# Designing a minibinder for a Mucilaginibacter acetyltransferase

The target is a GNAT family acetyltransferase from Mucilaginibacter, possibly a single domain of the full protein. The binding site combines an exposed strand near its N-terminus with a neighbouring helix.

Target sequence: MLIQIQNTTPADIPAIFNLYDEAIAYQKQVGNNYWLGFGVALIEKEINENRHFKILLDGKIGGTFIITLDDKLIWKLAQDDPAVYIHRIATAQASRGNDLVKHIIEWAKTYAQQHQLSFIRMDTGSGNQRLINYYERCGFTVINTNTTVDYTPDLPAHYESGIFTLLEMAVKY

Starting minibinder, 82 residues: MIRVDGGIMVVVLPLVDRDEESGETTEYDSWFIINRSQIPELLAYLAREYPDNGIDLEALREAMLQALADAEAAADADAASQ

Folding the sequences together gives this model.
């Protein structure tokens, strides 16, 4: 199985929404807080800004994620360190068991080196200990387990009462 | 660009896709995350899917093998520095 990562294009938008639908269904099935969906204008903006990525398994889309270079909503008390923030990982059920998150992490190490960044950062809901343990085995350090956001109605609803665990990996040069 | 860490290799290649219907092309970087045993698989994939991208597959093969050799030598030097 050959794993390839590249930016998404507007032609990918139907497949992107299919991946989001599968991720939301899984979140509901396991009883977690779940995403309420995403508007096409947001996805188009992320694509146009080269912040939206697809994961290809033998040339076929099996996952997606986005990045940012800041995250004041979650990491509001973070120092002014140059970092890449990984968000919105969605994988097809058929693609699970291929270590796609480990591939994203190796991509992120390379991306961060290319862009002179010091950290790779992510967050997840604090109740998902299995996922947090998995990220730790991938080389992330838990920074904080009780972060909340200053919620406003224009934010995704899952932030309103969410408690987040912050995870960080230093980029080696 | 080729990055090697712990037996994992990231190969970054500028690729060009062409839409068969419109003739339009899109240029983008593609990141391949592979181990040593997948080098033949990557070369075969590039030959099959990107035959007109001008990729020198033999030179790429040698660059990947050299990057692995350099990573192994660096690890040996660290182990021997004590």
């Amino acid at each position: 199985m050959l794993i390839q990562i590249q930016n998404t294009t507007p032609a990918d938008i139907p497949a992107i929404f299919n991946l989001y639908d599968e991720a939301i269904a899984y979140q509901k099935q396991v009883g977690n807080n779940y995403w309420l969906g995403f508007g096409v204008a947001l996805i188009e903006k992320e694509i146009n800004e080269n912040r939206h990525f697809k994961i290809l398994l033998d040339g076929k889309i099996g996952g997606t994620f986005i990045i940012t270079l800041d995250d004041k909503l979650i990491w509001k008390l973070a120092q002014d360190d140059p970092a890449v923030y990984i968000h919105r990982i969605a994988t097809a059920q058929a693609s699970r068991g291929n270590d796609l998150v480990k591939h994203i992490i190796e991509w992120a190490k390379t991306y961060a080196q290319q862009h002179q960044l010091s950290f790779i950062r992510m967050d997840t809901g604090s109740g998902n200990q299995r996922l947090i343990n998995y990220y730790e085995r991938c080389g992330f350090t838990v920074i904080n387990t009780n972060t909340t956001v200053d919620y406003t109605p224009d934010l995704p609803a899952h932030y309103e009462s969410g408690i987040f665990t912050l995870l960080e990996m230093a980029v080696k040069y | 660009m080729i990055r090697v860490d712990g037996g994992i290799m990231v190969v970054v290649l500028p690729l060009v896709d062409r839409d068969e219907e419109s003739g339009e092309t899109t240029e983008y970087d593609s990141w391949f995350i592979i181990n040593r045993s997948q080098i033949p698989e990557l070369l075969a994939y590039l030959a099959r899917e990107y035959p007109d991208n001008g990729i020198d597959l033999e030179a790429l093969r040698e660059a990947m093998l050299q990057a692995l050799a350099d990573a192994e030598a660096a690890a040996d030097a660290d182990a021997a520095s004590q």

The binder's third strand pairs with target strand I3 to Q6. Side chains from the binder's sheet meet the target helix from H103 to Q114, while the binder's first helix lies against target M1 and L2, near D58.

All structures are computed, and outcomes come from interface scores rather than experiments. Each step applies several swaps to the parent, the best design so far. Swaps always refer to binder residues.

Step 1. M1N/Y28N/L42Q puts amide side chains at three contact points. Binder M1, on the first strand, rests on target T110 and Q114; Y28, on the third, meets target Q6; and helical L42 touches target L2. The predicted effect is negative. N1 makes no lasting contact, N28 only grazes target N7 and T9, and Q42 still meets L2. The polar replacements probably pack less effectively.

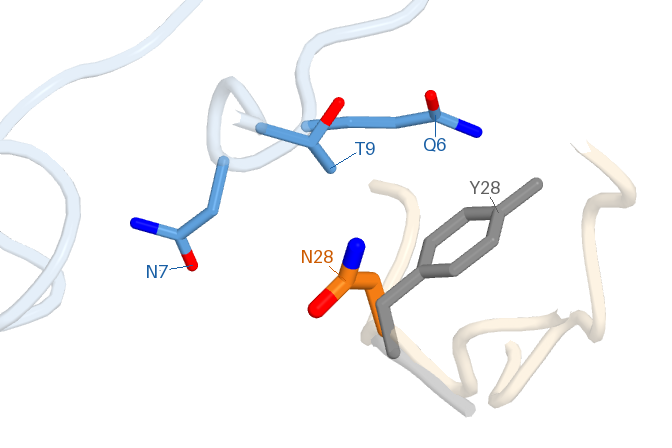
Y28N beside target Q6, N7 and T9, with the old side chain gray, the new one orange and target residues blue. The close-ups each come from a single predicted structure, whose polar contacts are dashed; the discussion ignores those that don't recur across predictions.

Step 2. S30T/W31Y alters the pairing strand. S30 hydrogen-bonds to target Q4 and Q6, while W31 pairs with the backbone of target I5 and lies against I5, W107 and T110. The variant is superior by the score and becomes the parent. T30 rests against both glutamines. Y31 keeps the backbone bond and the helix contacts, and adds packing and a hydrogen bond with target Q114. A hydroxyl-tipped ring may suit this partly polar surface, though either swap could contribute.

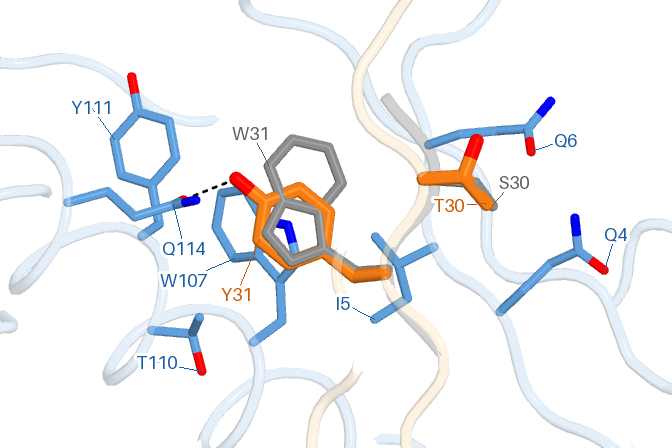
W31Y and S30T with target Q4, I5, Q6, W107, T110 and Q114.

Step 3. M1L/R3L/Y28F changes residues touching target Q114 (M1), target Q6 (Y28) and target K109 and T110 (R3, which also forms a salt bridge with E106). The combination is predicted to diminish binding. The leucines still reach Q114 and T110, but the E106 bridge is gone and F28 has no stable partner. A new salt bridge between binder D5 and target K109 apparently fails to compensate.

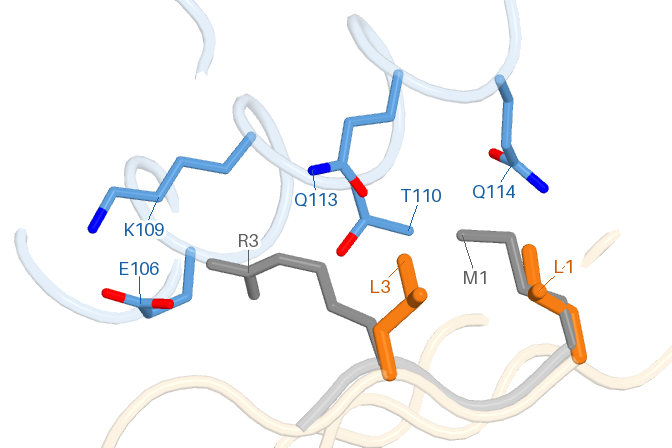
R3L and M1L facing target E106, K109, T110, Q113 and Q114.

Step 4. D5S/Q38S shortens two polar side chains. First-strand D5 sits near the like charge of target E106, and Q38, in the first helix, hydrogen-bonds to the backbone of target M1. By the score, the result is inferior. S5 has no regular contact and S38 just brushes target L2. Serine is probably too short to replace the glutamine's bond, a loss that may outweigh any relief of repulsion.

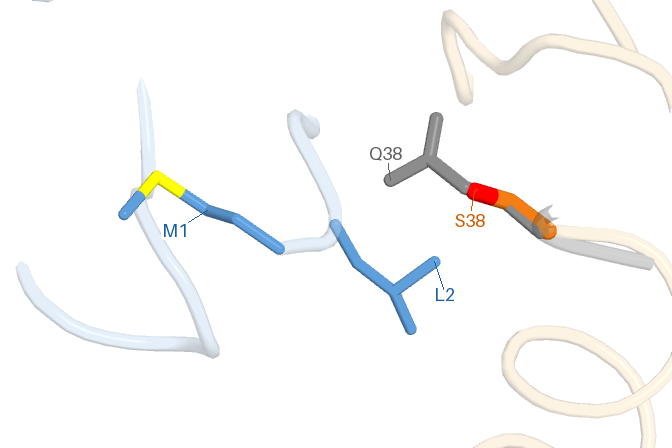
Q38S next to target M1 and L2.

Step 5. In M9L/Y28F/D70E, only Y28 starts with a steady partner, packing and hydrogen-bonding with target Q6. M9 is on the second strand and D70 in the second helix. The predicted effect is positive, and all three swaps carry forward. F28 now lies against target T9, binder D5 forms a salt bridge with target K109, and binder V10 and I33 gain contact with target E106. L9 and E70 remain off the interface. A subtle shift in fit may be responsible; Y28F also appears in the unsuccessful step 3 and cannot take the credit alone.

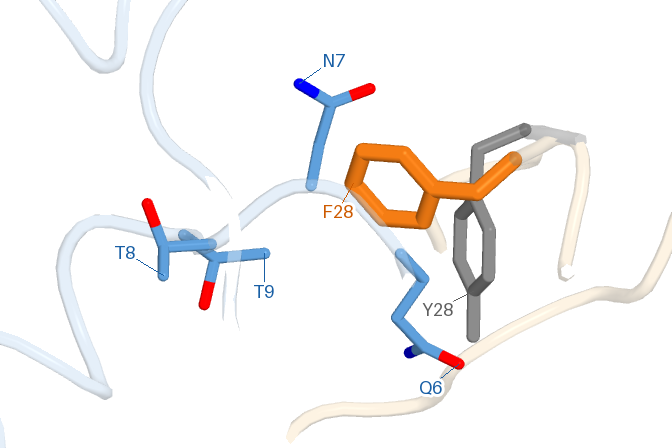
Y28F alongside target Q6, N7, T8 and T9.

Step 6. P14E/E27P removes a proline from the second strand and places one in the third, at positions without consistent target contact. The pair is predicted to boost binding, giving a new parent. Neither new residue engages the target, and binder Y45 loses its hydrogen bond to target Q4. The contacts do not explain the gain, although proline restricts the backbone and could influence the sheet's shape.

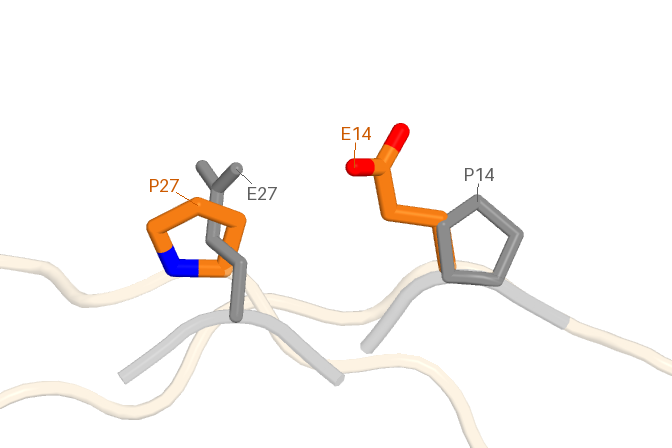
P14E and E27P, with no target residue near enough to draw.

Step 7. M1A/Y31M replaces two residues touching target Q114, with Y31 also lying on target W107 and T110. The predicted effect is strongly negative. M31 preserves the backbone pairing and the W107 and T110 contacts, but neither new residue reaches Q114, and binder R3, V10 and I33 each lose some packing. Releasing this end of the target helix may loosen the wider interface.

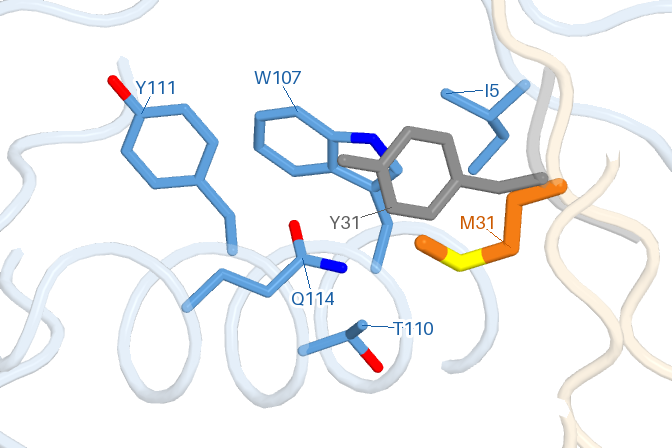
Y31M among target I5, W107, T110, Y111 and Q114.

Step 8. V12Q/L42R makes two hydrophobic positions polar. Second-strand V12 skims target T110 and Q114, and L42 sits against target L2. This design is far inferior by the score. It has no reliable bound arrangement, so new contacts cannot be read. One possible cost is pressing a charged arginine against the target's leucine.

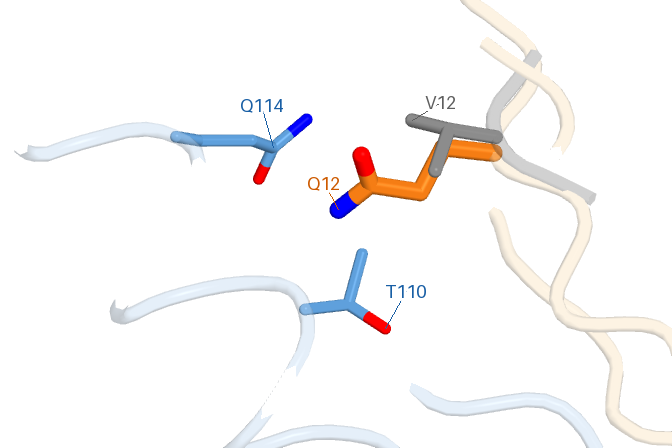
V12Q, overlaid on the parent's pose, near target T110 and Q114.

Step 9. I34V/Y50F trims two peripheral residues: third-strand I34 grazes target L2, and loop residue Y50 grazes target Q4. The predicted effect is neutral, and the parent stays. V34 remains marginally in touch with L2, while F50 has no steady contact. The missing methyl and hydroxyl groups probably contribute little.

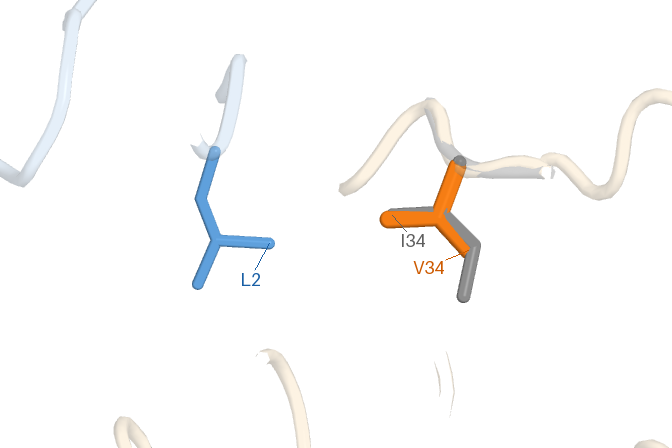
I34V near target L2.

Step 10. T30E/Y45R introduces two charges. T30 hydrogen-bonds to target Q4 and Q6 in this parent, and Y45, in the first helix, rests on target L2 and D58. The swaps are predicted to diminish binding sharply, and the binder cannot be placed with confidence. Arginine could in principle pair with D58, but losing the ring over L2, or partly burying a glutamate, may cost more.

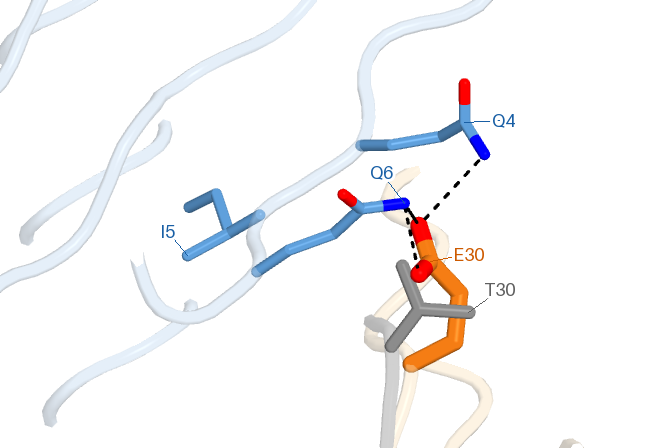
T30E opposite target Q4, I5 and Q6.

Step 11. D29H/Y31R changes the pairing strand, where D29 lightly touches target Q6 and Y31 spans target W107, T110 and Q114. The variant proves much inferior by the score, with no trustworthy model of the complex. Arginine offers length and hydrogen bonds, but its charge may be hard to accommodate beside target I5 and W107.

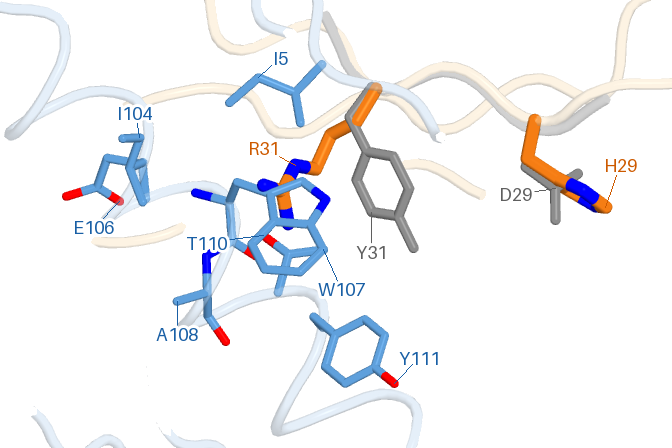
Y31R and D29H, overlaid on the parent's pose, with target I5, E106, W107, T110 and Y111.

Step 12. Y31L/E41W exchanges the same tyrosine along with first-helix E41, which hydrogen-bonds to the backbone of target M1 and touches L2, near D58. A large negative effect is predicted, and the binder's placement is uncertain. Leucine cannot reproduce the tyrosine's bond to target Q114, and tryptophan may crowd the target's N-terminus.

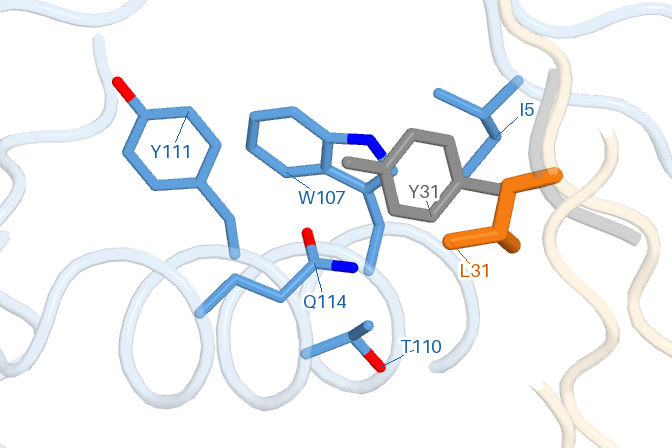
Y31L with target I5, W107, T110, Y111 and Q114.

Step 13. T30S/Y31W restores the starting residues where T30 bonds to target Q4 and Q6 and Y31 to target Q114. The reversal is predicted to diminish binding. S30 keeps the threonine's contacts, whereas W31 lies on target I5 and W107 and misses T110 and Q114. This agrees with step 2 and suggests that reaching along the helix matters more than ring size.

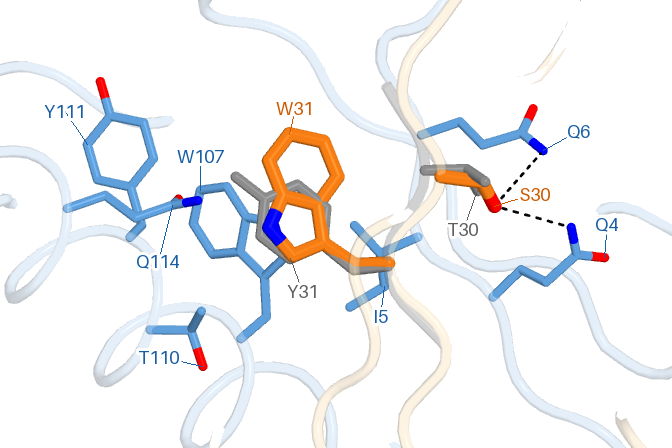
Y31W and T30S with target Q4, I5, Q6, W107, T110 and Q114.

Step 14. T30S/P40D/D76A alters T30, the partner of target Q4 and Q6, plus a position outside the interface in each binder helix. Predicted binding is essentially unchanged, so the parent is kept. S30 bonds to both glutamines, suggesting that the hydroxyl shared by serine and threonine is the useful feature.

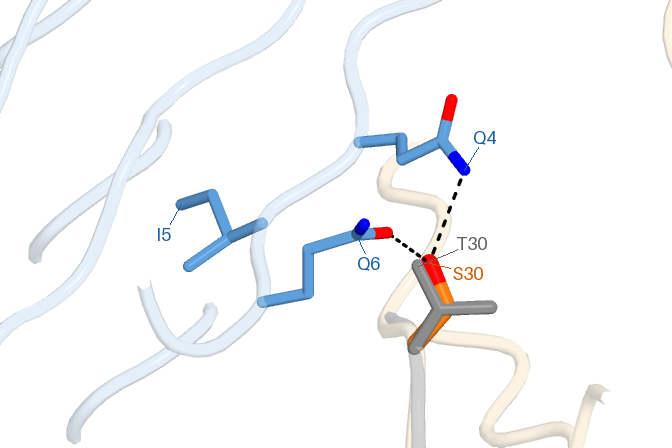
T30S across from target Q4, I5 and Q6.

Step 15. V10L/D29T/E41Q touches three regions. Second-strand V10 meets target E106 and T110, D29 brushes target Q6, and E41 bonds to the backbone of target M1. Here the predicted effect is negative. L10 keeps only E106, T29 stays peripheral, and Q41 touches target L2 without the backbone bond. Binder R3 also loses its salt bridge, and Y31 its contact with T110. The larger leucine may disturb the fit against the helix, though the lost bond at position 41 could matter too.

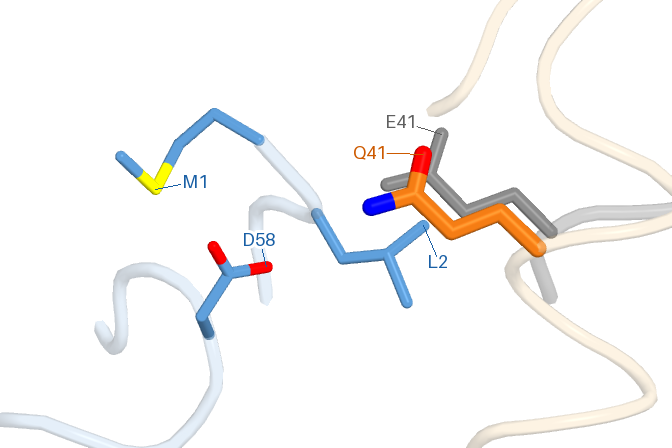
E41Q beside target M1, L2 and D58.

Step 16. F28Y/D29L/T30S changes consecutive residues around target Q6: F28 rests on it, D29 grazes it, and T30 bonds to it and to Q4. The variant is level with the parent by the score and is not adopted. Y28 and S30 keep similar contacts, and L29 hardly reaches the target. This stretch seems tolerant when those interactions survive.

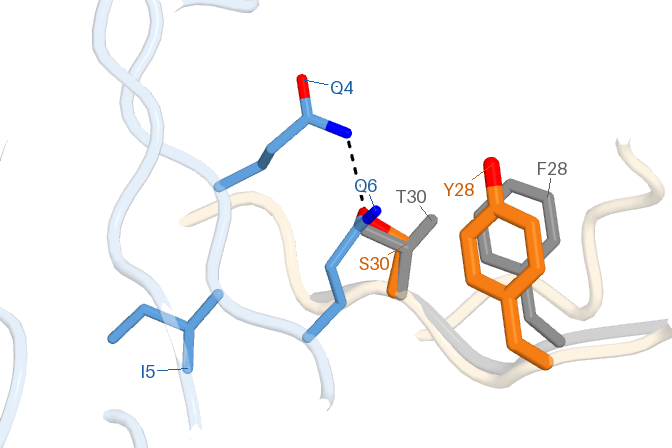
T30S and F28Y along target Q4, I5 and Q6.

Step 17. T30S/Q38R replaces two hydrogen-bonding residues, T30 at target Q4 and Q6 and Q38 at the backbone of target M1. Together they are predicted to diminish binding. S30 retains its bonds, but R38 only skims target M1 and L2, and binder E41 loses its backbone bond too. Since T30S is tolerated in steps 14 and 16, a looser hold on the target's N-terminus is the likelier explanation.

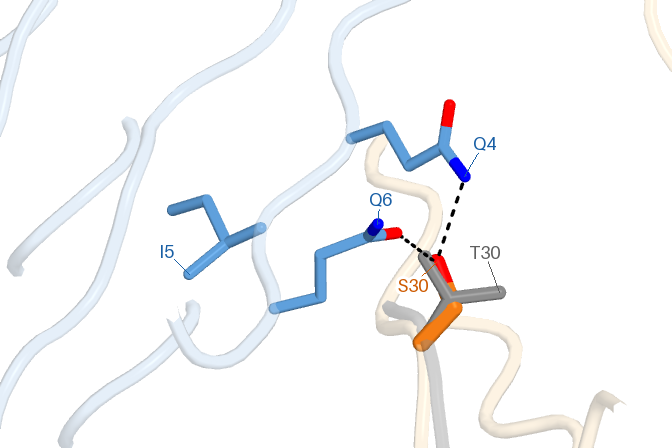
T30S with target Q4, I5 and Q6.

Step 18. R3I/F32E/Y45V changes R3, the salt-bridge partner of target E106, along with F32, which lies on target Q4, and Y45, which covers target L2 and D58. The predicted effect is severely negative, and no dependable bound model emerges. Removing a charge pair and two aromatic surfaces probably undermines both sides of the interface, but their shares cannot be separated.

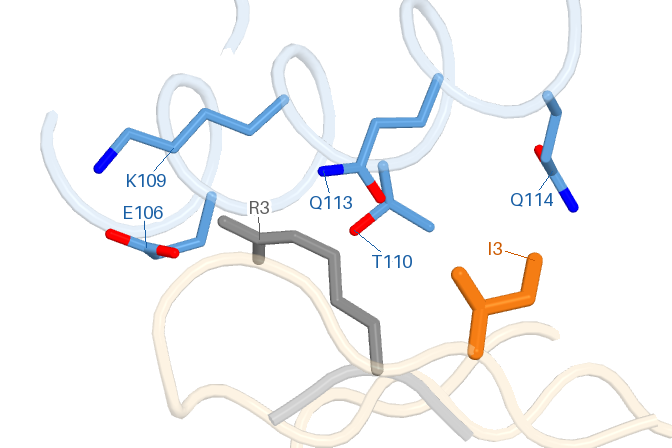
R3I, overlaid on the parent's pose, facing target E106, K109, T110, Q113 and Q114.

The best design is the one from step 6, carrying M9L/P14E/E27P/Y28F/S30T/W31Y/D70E. It is far superior to the start by the score, and its interface is predicted with confidence.

Final sequence: MIRVDGGILVVVLELVDRDEESGETTPFDTYFIINRSQIPELLAYLAREYPDNGIDLEALREAMLQALAEAEAAADADAASQ

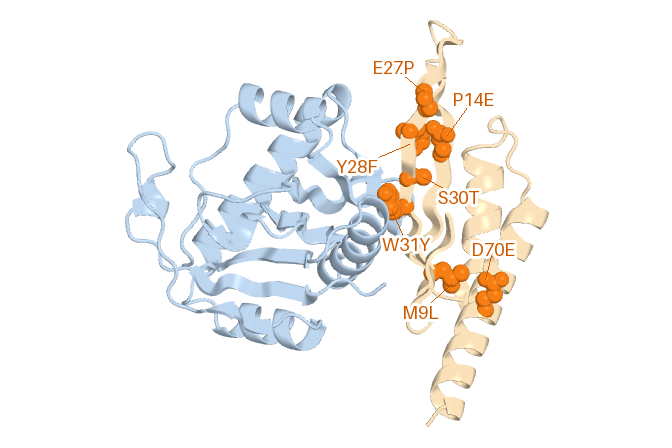
The final complex, with the target pale blue, the binder pale orange and side chains that differ from the start as orange spheres.

The predictions favor a binder that extends the target's sheet, with the backbones of binder positions 31 and 33 bonded to target I5 and I3. Side-chain preferences are inferences, since every swap has companions. Tyrosine is the best supported choice at 31, laying a ring on target W107 and T110 and bonding to Q114. Position 30 suits a small hydroxyl residue, threonine or serine, facing target Q4 and Q6. Hydrophobic F32 and I33 complete the binder strand's packing.

Against the target helix, the favored designs keep binder M1 near Q114, a compact V10, and R3 paired with E106. At the target's N-terminus, they keep binder Q38 and E41 for hydrogen bonds to the backbone, and L42 and Y45 to cover target L2. Binder positions 28, 29, 34 and 50 appear more flexible. The predictions argue against combinations that remove the ring at 31, give up the bonds to target M1 or E106, or introduce charge at 30, 31, 32, 42 or 45.